Mutations in a minibinder against an Alteromonas DUF4844 protein

The target is a DUF4844 domain-containing protein from Alteromonas: MEYSPLLEVQDQILVITQSTLSELKSFKDSELFAELPGSVPNEKQLLTKLLDSILDTIINGLLQNPSKLWVMETFLPVLEIMQMQDTEAKEHFGDHLEIIMDILNIESSDGFLSYYL

The starting binder is: SEELEGLTSEELELLDEAAEPIEEILEEMIEFVKSVVRAVKADDGIDPDDKARRVIRLKRILRAVELELYQVRAFKFRLRQQRARLAA

In silico complex, binder last:
Amino acid sequence: MEYSPLLEVQDQILVITQSTLSELKSFKDSELFAELPGSVPNEKQLLTKLLDSILDTIINGLLQNPSKLWVMETFLPVLEIMQMQDTEAKEHFGDHLEIIMDILNIESSDGFLSYYL
Amino acid sequence: SEELEGLTSEELELLDEAAEPIEEILEEMIEFVKSVVRAVKADDGIDPDDKARRVIRLKRILRAVELELYQVRAFKFRLRQQRARLAA
């Protein structure tokens, strides 16, 4: 049996309001990764695409799945891709996932993000 | 793992025992950093842009300590697997 960082996640029922969904949509519509230089567009474009995928999944499914564990599970496929990126990309991506977590009132991933980023 | 296969049951037990206080310290550090993040977020005297930067830096520290805790727990898990193999 292999030890997995997902096992460390302590599930939490999320309180989802109209404000929660509006904040997620507003974040999705903002300039994601605005701090990254436009002179190497492949990295910014990749990170934006990956984060946009997470945001779409959460916006469409959060009301049916108001669960911290479910949110971490939606992060997982993208985190596996991010694990192969350089340190700076991981830090910027992590900062953006923390914004999502703040909108959802998730204080910590219990080490789940830390393993990948 | 390969590193653990050469160790005796006594050596594995000593490592498991040594890992326990390390895990406890890391758990305490995590809760402390969380409390600092909450305090910074709650401090209306900090300029909003500066507050955001401080929270980002603190959350990066939190993630680093959480990674250390994960590594200790993964090591303890492997110790217990090897101890179980030797007990069989």

All structures and outcomes here are computed, so they are plausible predictions that no measurement has checked.

Consider first asparagine in place of the binder's Ile56 and arginine in place of its Glu66, which together greatly worsen predicted binding. Both sit on helix 2, where Ile56 only grazes target Asp95 but Glu66 hydrogen bonds to target Ser108 and Ser114. Arginine may suit those hydroxyls poorly, though the variant cannot be placed reliably and neither mutation is isolated. The starting design remains the baseline.

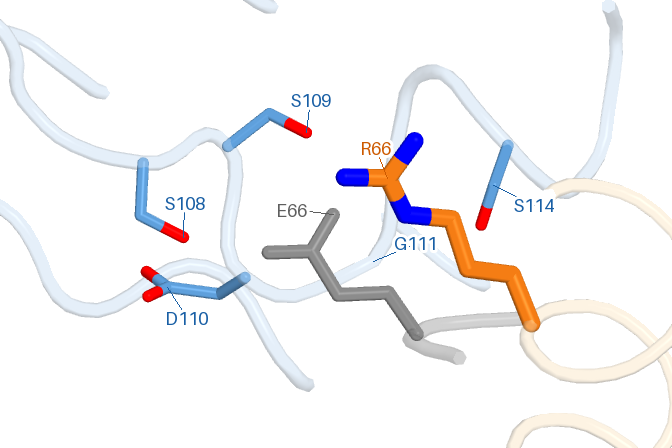
Arginine in place of Glu66 near target Ser108 and Ser114, with the old side chain gray, the new one orange and target residues blue. Only one of the repeated predictions is pictured each time, with dashes for its possible hydrogen bonds; the text follows the consensus of the predictions, so the two can differ.

With tyrosine in place of Lys59 and serine in place of Arg63, the binder's predicted hold is far weaker than the baseline's. On helix 2, Lys59 forms salt bridges with target Glu98 and Asp102, and Arg63 with target Asp95 and Glu98. Taking both charges away from this acidic patch may be why no convincing complex emerges.

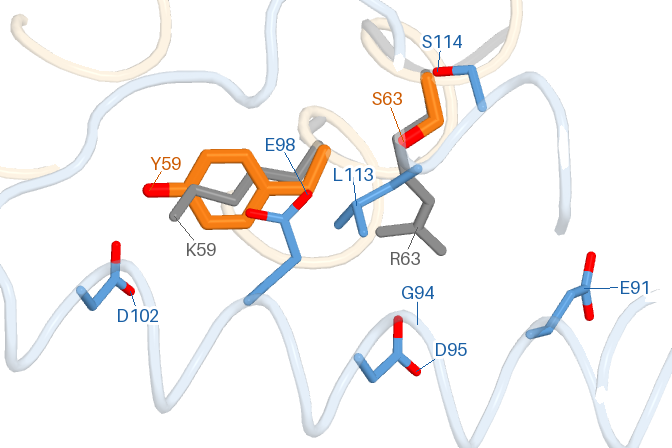
Tyrosine in place of Lys59 and serine in place of Arg63, overlaid on the earlier pose near target Asp95, Glu98 and Asp102.

Tyrosine in place of Lys59 with glutamate in place of Gln81 is worth a look, because the pair is predicted to impair binding severely. The lysine's salt bridges are again forfeited, and glutamate cannot donate a hydrogen bond as Gln81 probably does to the backbone of target Met1. The docking is uncertain, and either mutation could be responsible.

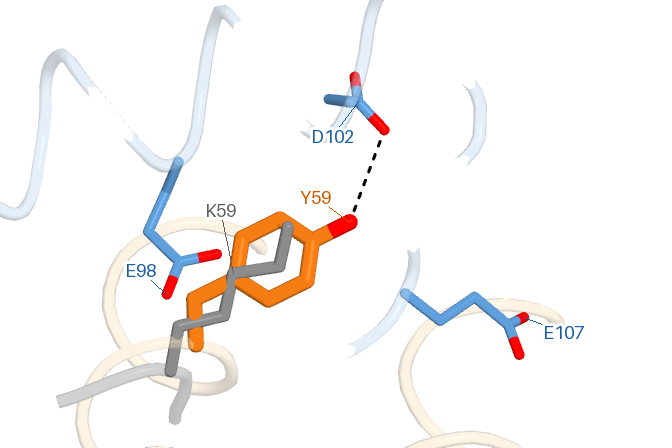
Tyrosine in place of Lys59, near target Glu98, Asp102 and Glu107.

If the binder takes glutamate in place of Leu14, it is expected to bind about as strongly. Neither residue makes lasting contact with the target from this spot on helix 1, and the leucine stays.

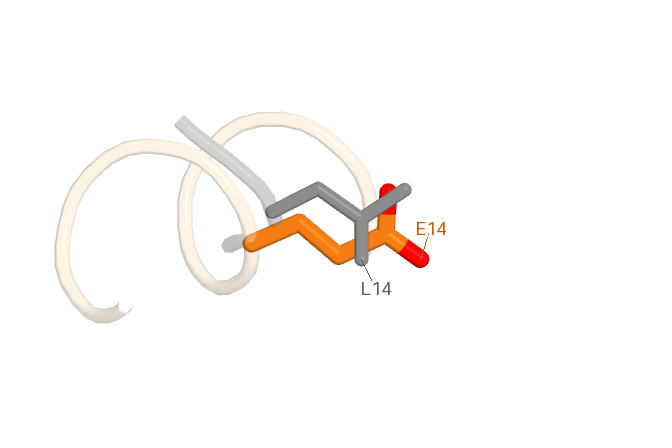
Glutamate in place of Leu14, with no target residue close enough to draw.

Consider isoleucine in place of Val65, which leaves predicted binding essentially alone. Although it neighbors Glu66 on helix 2, this position has no steady partner on the target before or after, and the mutation is not kept.

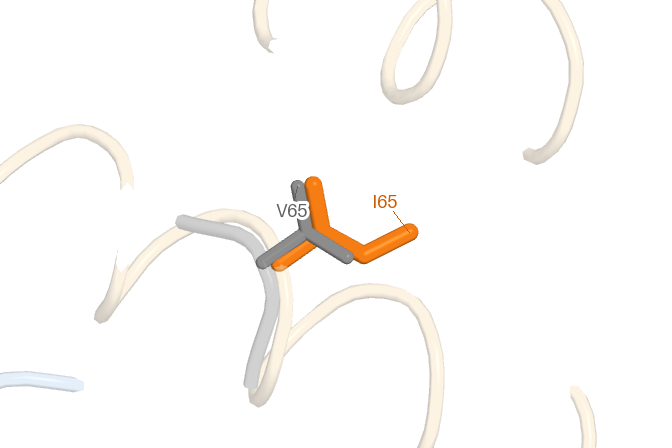
Isoleucine in place of Val65, with no target residue within drawing range.

In the variant with asparagine in place of Arg38, modelled binding is weaker than in the baseline. Arg38 reaches from helix 1 to pair with Glu107 in a target loop. Asparagine is neutral and probably too short to substitute, though the model offers no dependable geometry to confirm that.

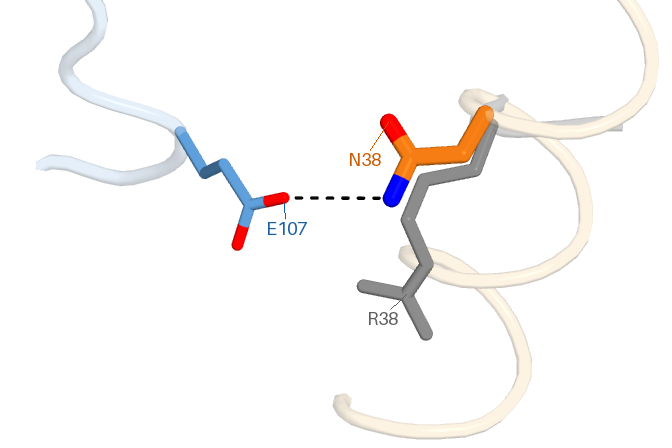
Asparagine in place of Arg38, near target Glu107.

Leucine in place of Tyr70 with histidine in place of Arg73 deserves a look, because the pair improves predicted binding. On helix 2, leucine keeps the tyrosine's contacts with target Tyr3 and Tyr115, trading Pro5 for Glu8 and Gly111. Histidine rests against target Glu8 and hydrogen bonds to it, replacing the arginine's salt bridge there and its contact with Tyr3.

Elsewhere, binder Arg63 now meets target Leu113, while binder Glu66 leaves target Gly111 and lies near the like charge of Asp110. Better packing may outweigh that repulsion, but the credit cannot be divided. Both mutations enter the baseline.

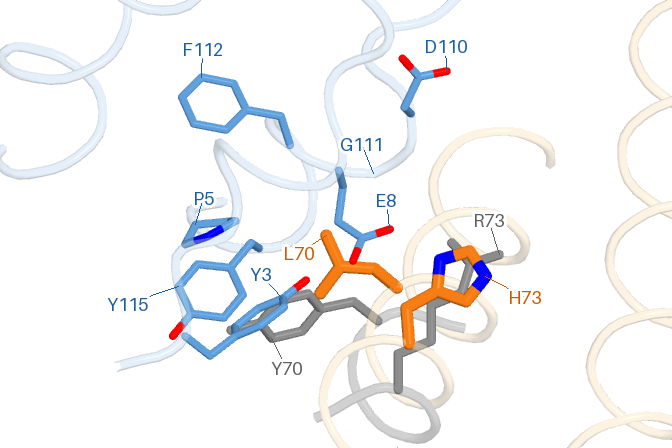
Leucine in place of Tyr70 and histidine in place of Arg73, near target Tyr3, Pro5, Glu8 and Tyr115.

Given alanine in place of Asp49 and glutamine in place of Glu66, the binder is predicted to hold about as well. Position 49, on helix 2, has no stable target contact either way. Glutamine keeps the hydrogen bond to target Ser108, touches Gly111 and removes the repulsion with Asp110, while binder Arg63 loses its packing against target Glu98. Neither mutation is adopted.

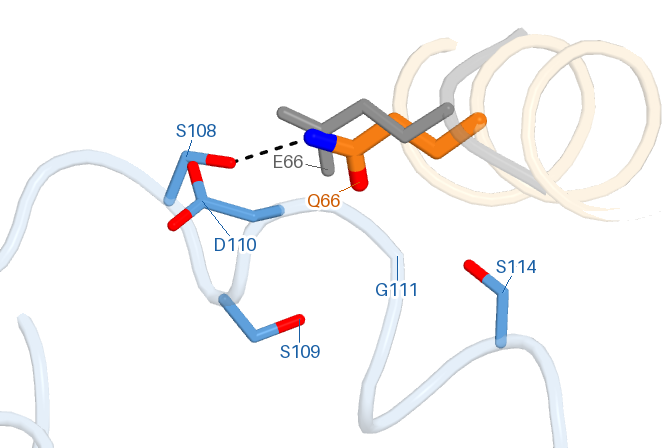
Glutamine in place of Glu66, near target Ser108, Asp110 and Gly111.

Now consider glutamine in place of Glu66 alone, which sharply worsens predicted binding. Baseline Glu66 hydrogen bonds to target Ser108 despite the nearby Asp110, whereas this variant has no trustworthy placement. The contacts do not explain why the same mutation is tolerated alongside Ala49 in the previous round.

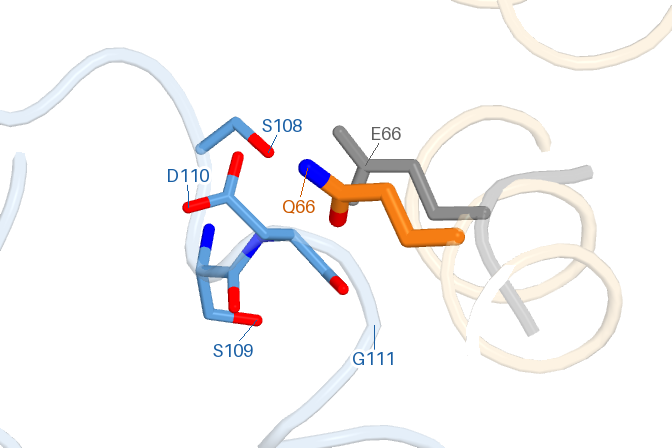
Glutamine in place of Glu66, overlaid on the earlier pose near target Ser108 and Asp110.

With glutamate in place of Arg60, computed binding is far weaker than in the baseline. Arg60, on helix 2, forms salt bridges with target Glu91 and Asp95. Reversing its charge would set an acid against two others, a likely reason that no well-defined complex appears.

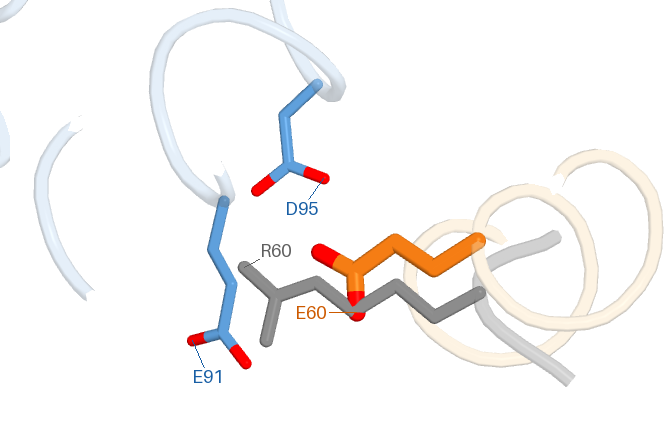
Glutamate in place of Arg60, overlaid on the earlier pose near target Glu91 and Asp95.

Lysine in place of Ala74 merits attention, because it improves predicted binding. The alanine on helix 2 already touches target Tyr3. Lysine preserves that contact and is long enough to hydrogen bond to target Tyr115, which plausibly explains the gain. Lys74 joins the baseline.

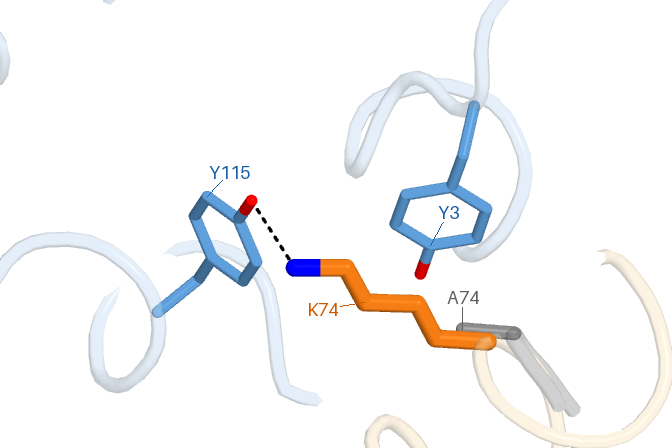
Lysine in place of Ala74, near target Tyr3 and Tyr115.

If the binder carries histidine in place of Arg38, it is expected to bind less strongly. The salt bridge to target Glu107 becomes a hydrogen bond, and binder Arg63 loses touch with target Leu113. Together with the asparagine round, this suggests that position 38 benefits from a long, positively charged side chain.

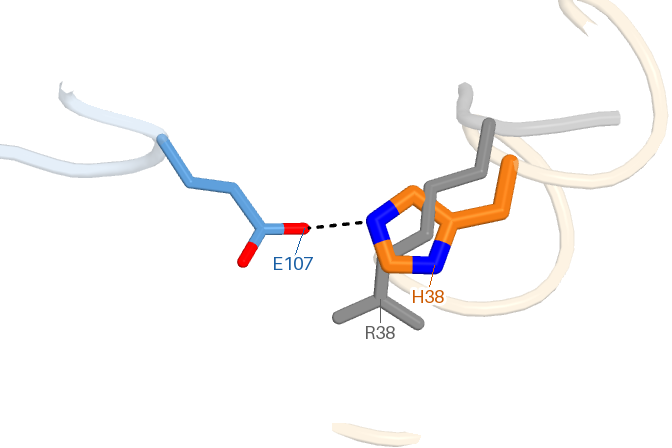
Histidine in place of Arg38, near target Glu107.

Consider tyrosine in place of both Arg63 and Leu70, which improves modelled binding. Tyr63 gives up the salt bridges to target Asp95 and Glu98, instead hydrogen bonding to Glu98 and lying against Leu113 and Ser114. The restored Tyr70 keeps the leucine's contacts with target Tyr3, Glu8 and Tyr115, swaps Gly111 for Pro5, and hydrogen bonds to the Tyr3 backbone. Both sites seem to suit a ring tipped with a hydroxyl.

Among other shifts, binder Ile56 settles against target Asp95, and binder Lys59 exchanges its bridge to target Asp102 for a hydrogen bond to the Glu107 backbone. Both tyrosines are carried forward.

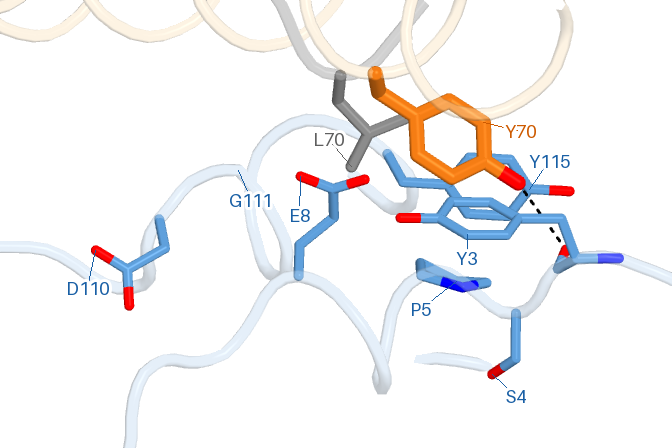
Tyrosine in place of Leu70, near target Tyr3, Pro5, Glu8 and Tyr115.

With glutamine in place of Glu66 on this new baseline, predicted binding is weaker. The binder docks differently, and the glutamine hydrogen bonds to target Gln85 instead of Ser108 and Ser114. The carboxylate may therefore help hold the binder in register at those serines.

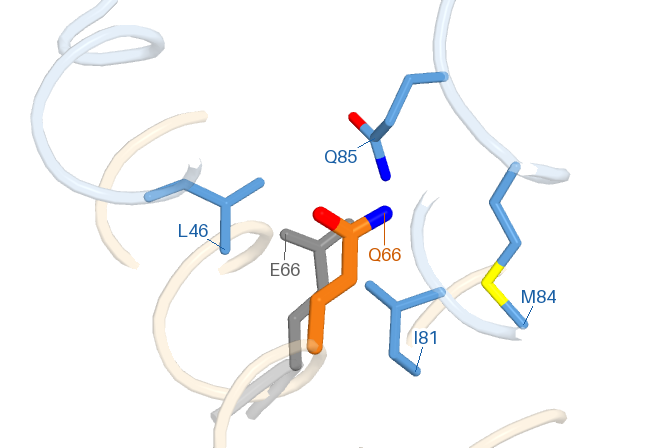
Glutamine in place of Glu66, with the old binder overlaid on the new pose near target Met84 and Gln85.

Tyrosine in place of Lys34 with histidine in place of Tyr63 is worth examining, because the pair greatly impairs predicted binding. On helix 1, Tyr34 packs against target Glu107 and hydrogen bonds to Ser108, residues the lysine only brushes. His63 hydrogen bonds to target Ser114 but loses Glu98 and Leu113, and binder Arg60 loses its bridge to target Glu91. The smaller ring may not span the site, although its effect is not isolated.

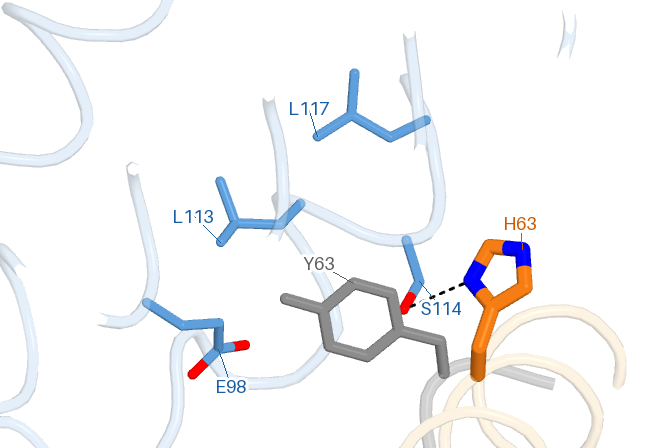
Histidine in place of Tyr63, near target Glu98, Leu113 and Ser114.

If the binder takes asparagine in place of Tyr70 and methionine in place of Lys74, it is expected to bind much less strongly. Asn70 touches target Glu8 and hydrogen bonds to the Gly111 backbone, but abandons Tyr3, Pro5 and Tyr115. Met74 lies against target Tyr3 just as the lysine does. The missing ring seems the likelier cause, though binder Ile56 and Lys59 also lose contacts and methionine may contribute.

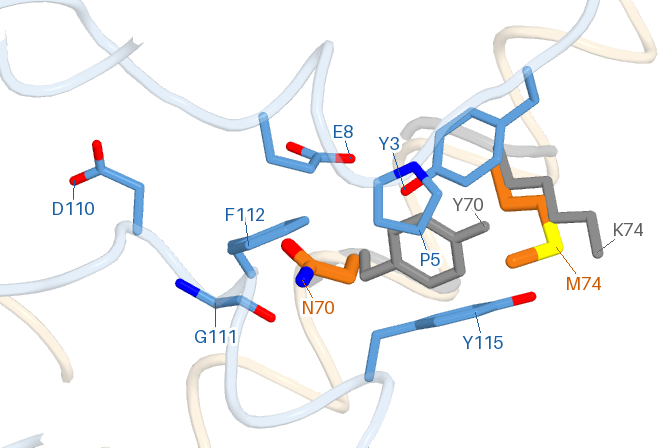
Asparagine in place of Tyr70 and methionine in place of Lys74, near target Tyr3, Pro5, Glu8 and Tyr115.

Consider serine in place of Tyr63 and glycine in place of Glu66, which make predicted binding far worse. No reliable arrangement emerges. Serine is presumably too small to reach both target Glu98 and Leu113, and glycine offers the target's serines no side chain and may loosen the helix.

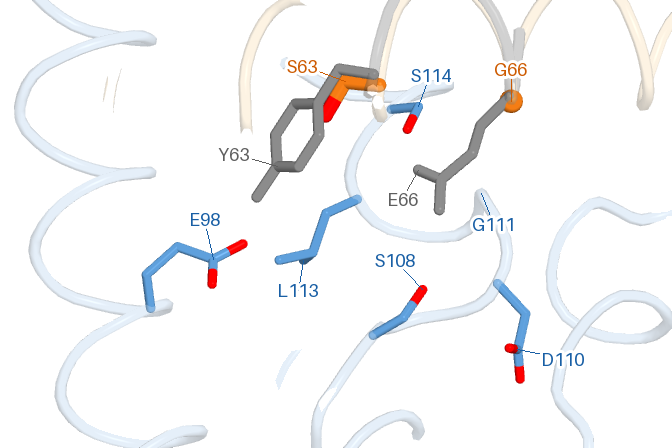
Serine in place of Tyr63 and glycine in place of Glu66, overlaid on the earlier pose near target Glu98, Ser108, Leu113 and Ser114.

In the variant with lysine in place of Arg38 and tyrosine in place of Arg60, computed binding is much weaker than in the baseline. Lysine could in principle still pair with target Glu107, but tyrosine cannot replace the salt bridges to target Glu91 and Asp95. With the docking unresolved, each mutation's share remains unknown.

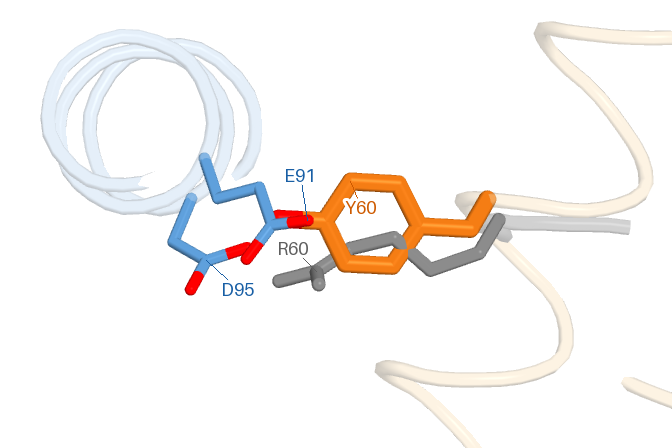
Tyrosine in place of Arg60, overlaid on the earlier pose near target Glu91 and Asp95.

Arginine in place of Tyr63 is worth a look, because this reversion severely impairs predicted binding. Arginine recovers its salt bridges to target Asp95 and Glu98, but its binder neighbors lose ground: Arg60 its bridge to target Glu91, Glu66 its hydrogen bond to target Ser114, and Lys59 its bond to the target's Glu107 backbone, despite regaining Asp102. This round isolates Tyr63 as valuable in this setting, perhaps because it accommodates those neighbors better.

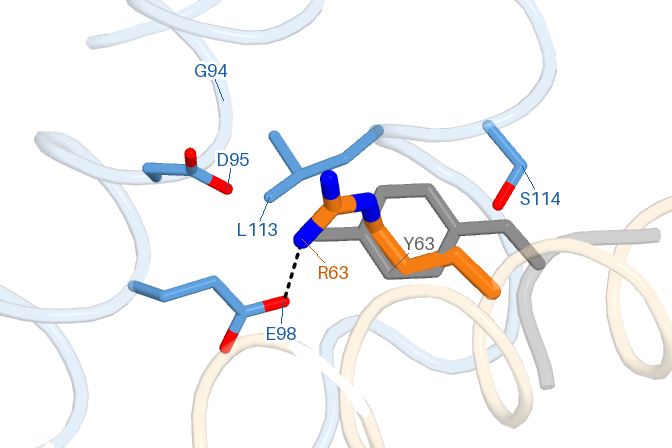
Arginine in place of Tyr63, near target Asp95, Glu98, Leu113 and Ser114.

The best design overall has tyrosine in place of Arg63, histidine in place of Arg73 and lysine in place of Ala74. Its interface is confidently modelled, and it is predicted to bind far better than the starting design.

Its sequence is: SEELEGLTSEELELLDEAAEPIEEILEEMIEFVKSVVRAVKADDGIDPDDKARRVIRLKRILYAVELELYQVHKFKFRLRQQRARLAA

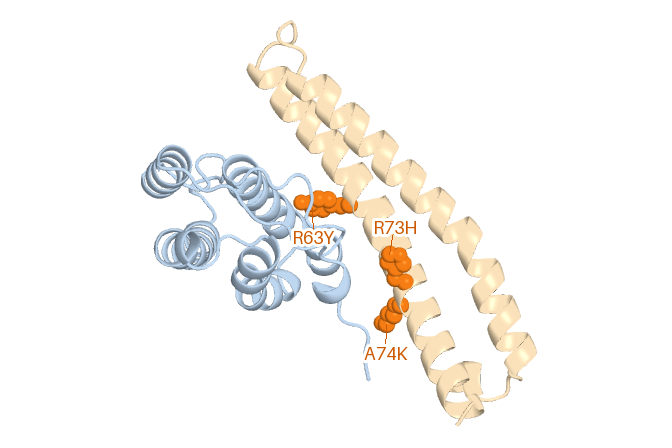
The final complex, with the target pale blue, the binder pale orange and side chains that differ from the start as orange spheres.

The predictions favor long, basic binder side chains facing the target's acids: Arg38 at Glu107, Lys59 at Glu98, and Arg60 at Glu91 and Asp95. At binder position 63, however, they prefer tyrosine, which combines a hydrogen bond to target Glu98 with packing against Leu113 and Ser114. At position 66 they favor glutamate, facing target Ser108 and Ser114.

Around target Tyr3, Glu8 and Tyr115, they favor a bulky tyrosine or leucine at binder position 70 and lysine at 74, although the lysine's hydrogen bond to Tyr115 is absent from the final model. Binder His73 fits against target Glu8 but is never tested alone. Binder Lys41, Leu67, Phe77 and Gln81 also make contacts, with their alternatives unexplored.

The predictions argue against neutralizing binder position 38, reversing the charge at 60, replacing Glu66 and, on the evidence of paired mutations, putting small polar residues at 63 or 70. The single mutations away from the interface, at 14 and 65, bring no predicted gain.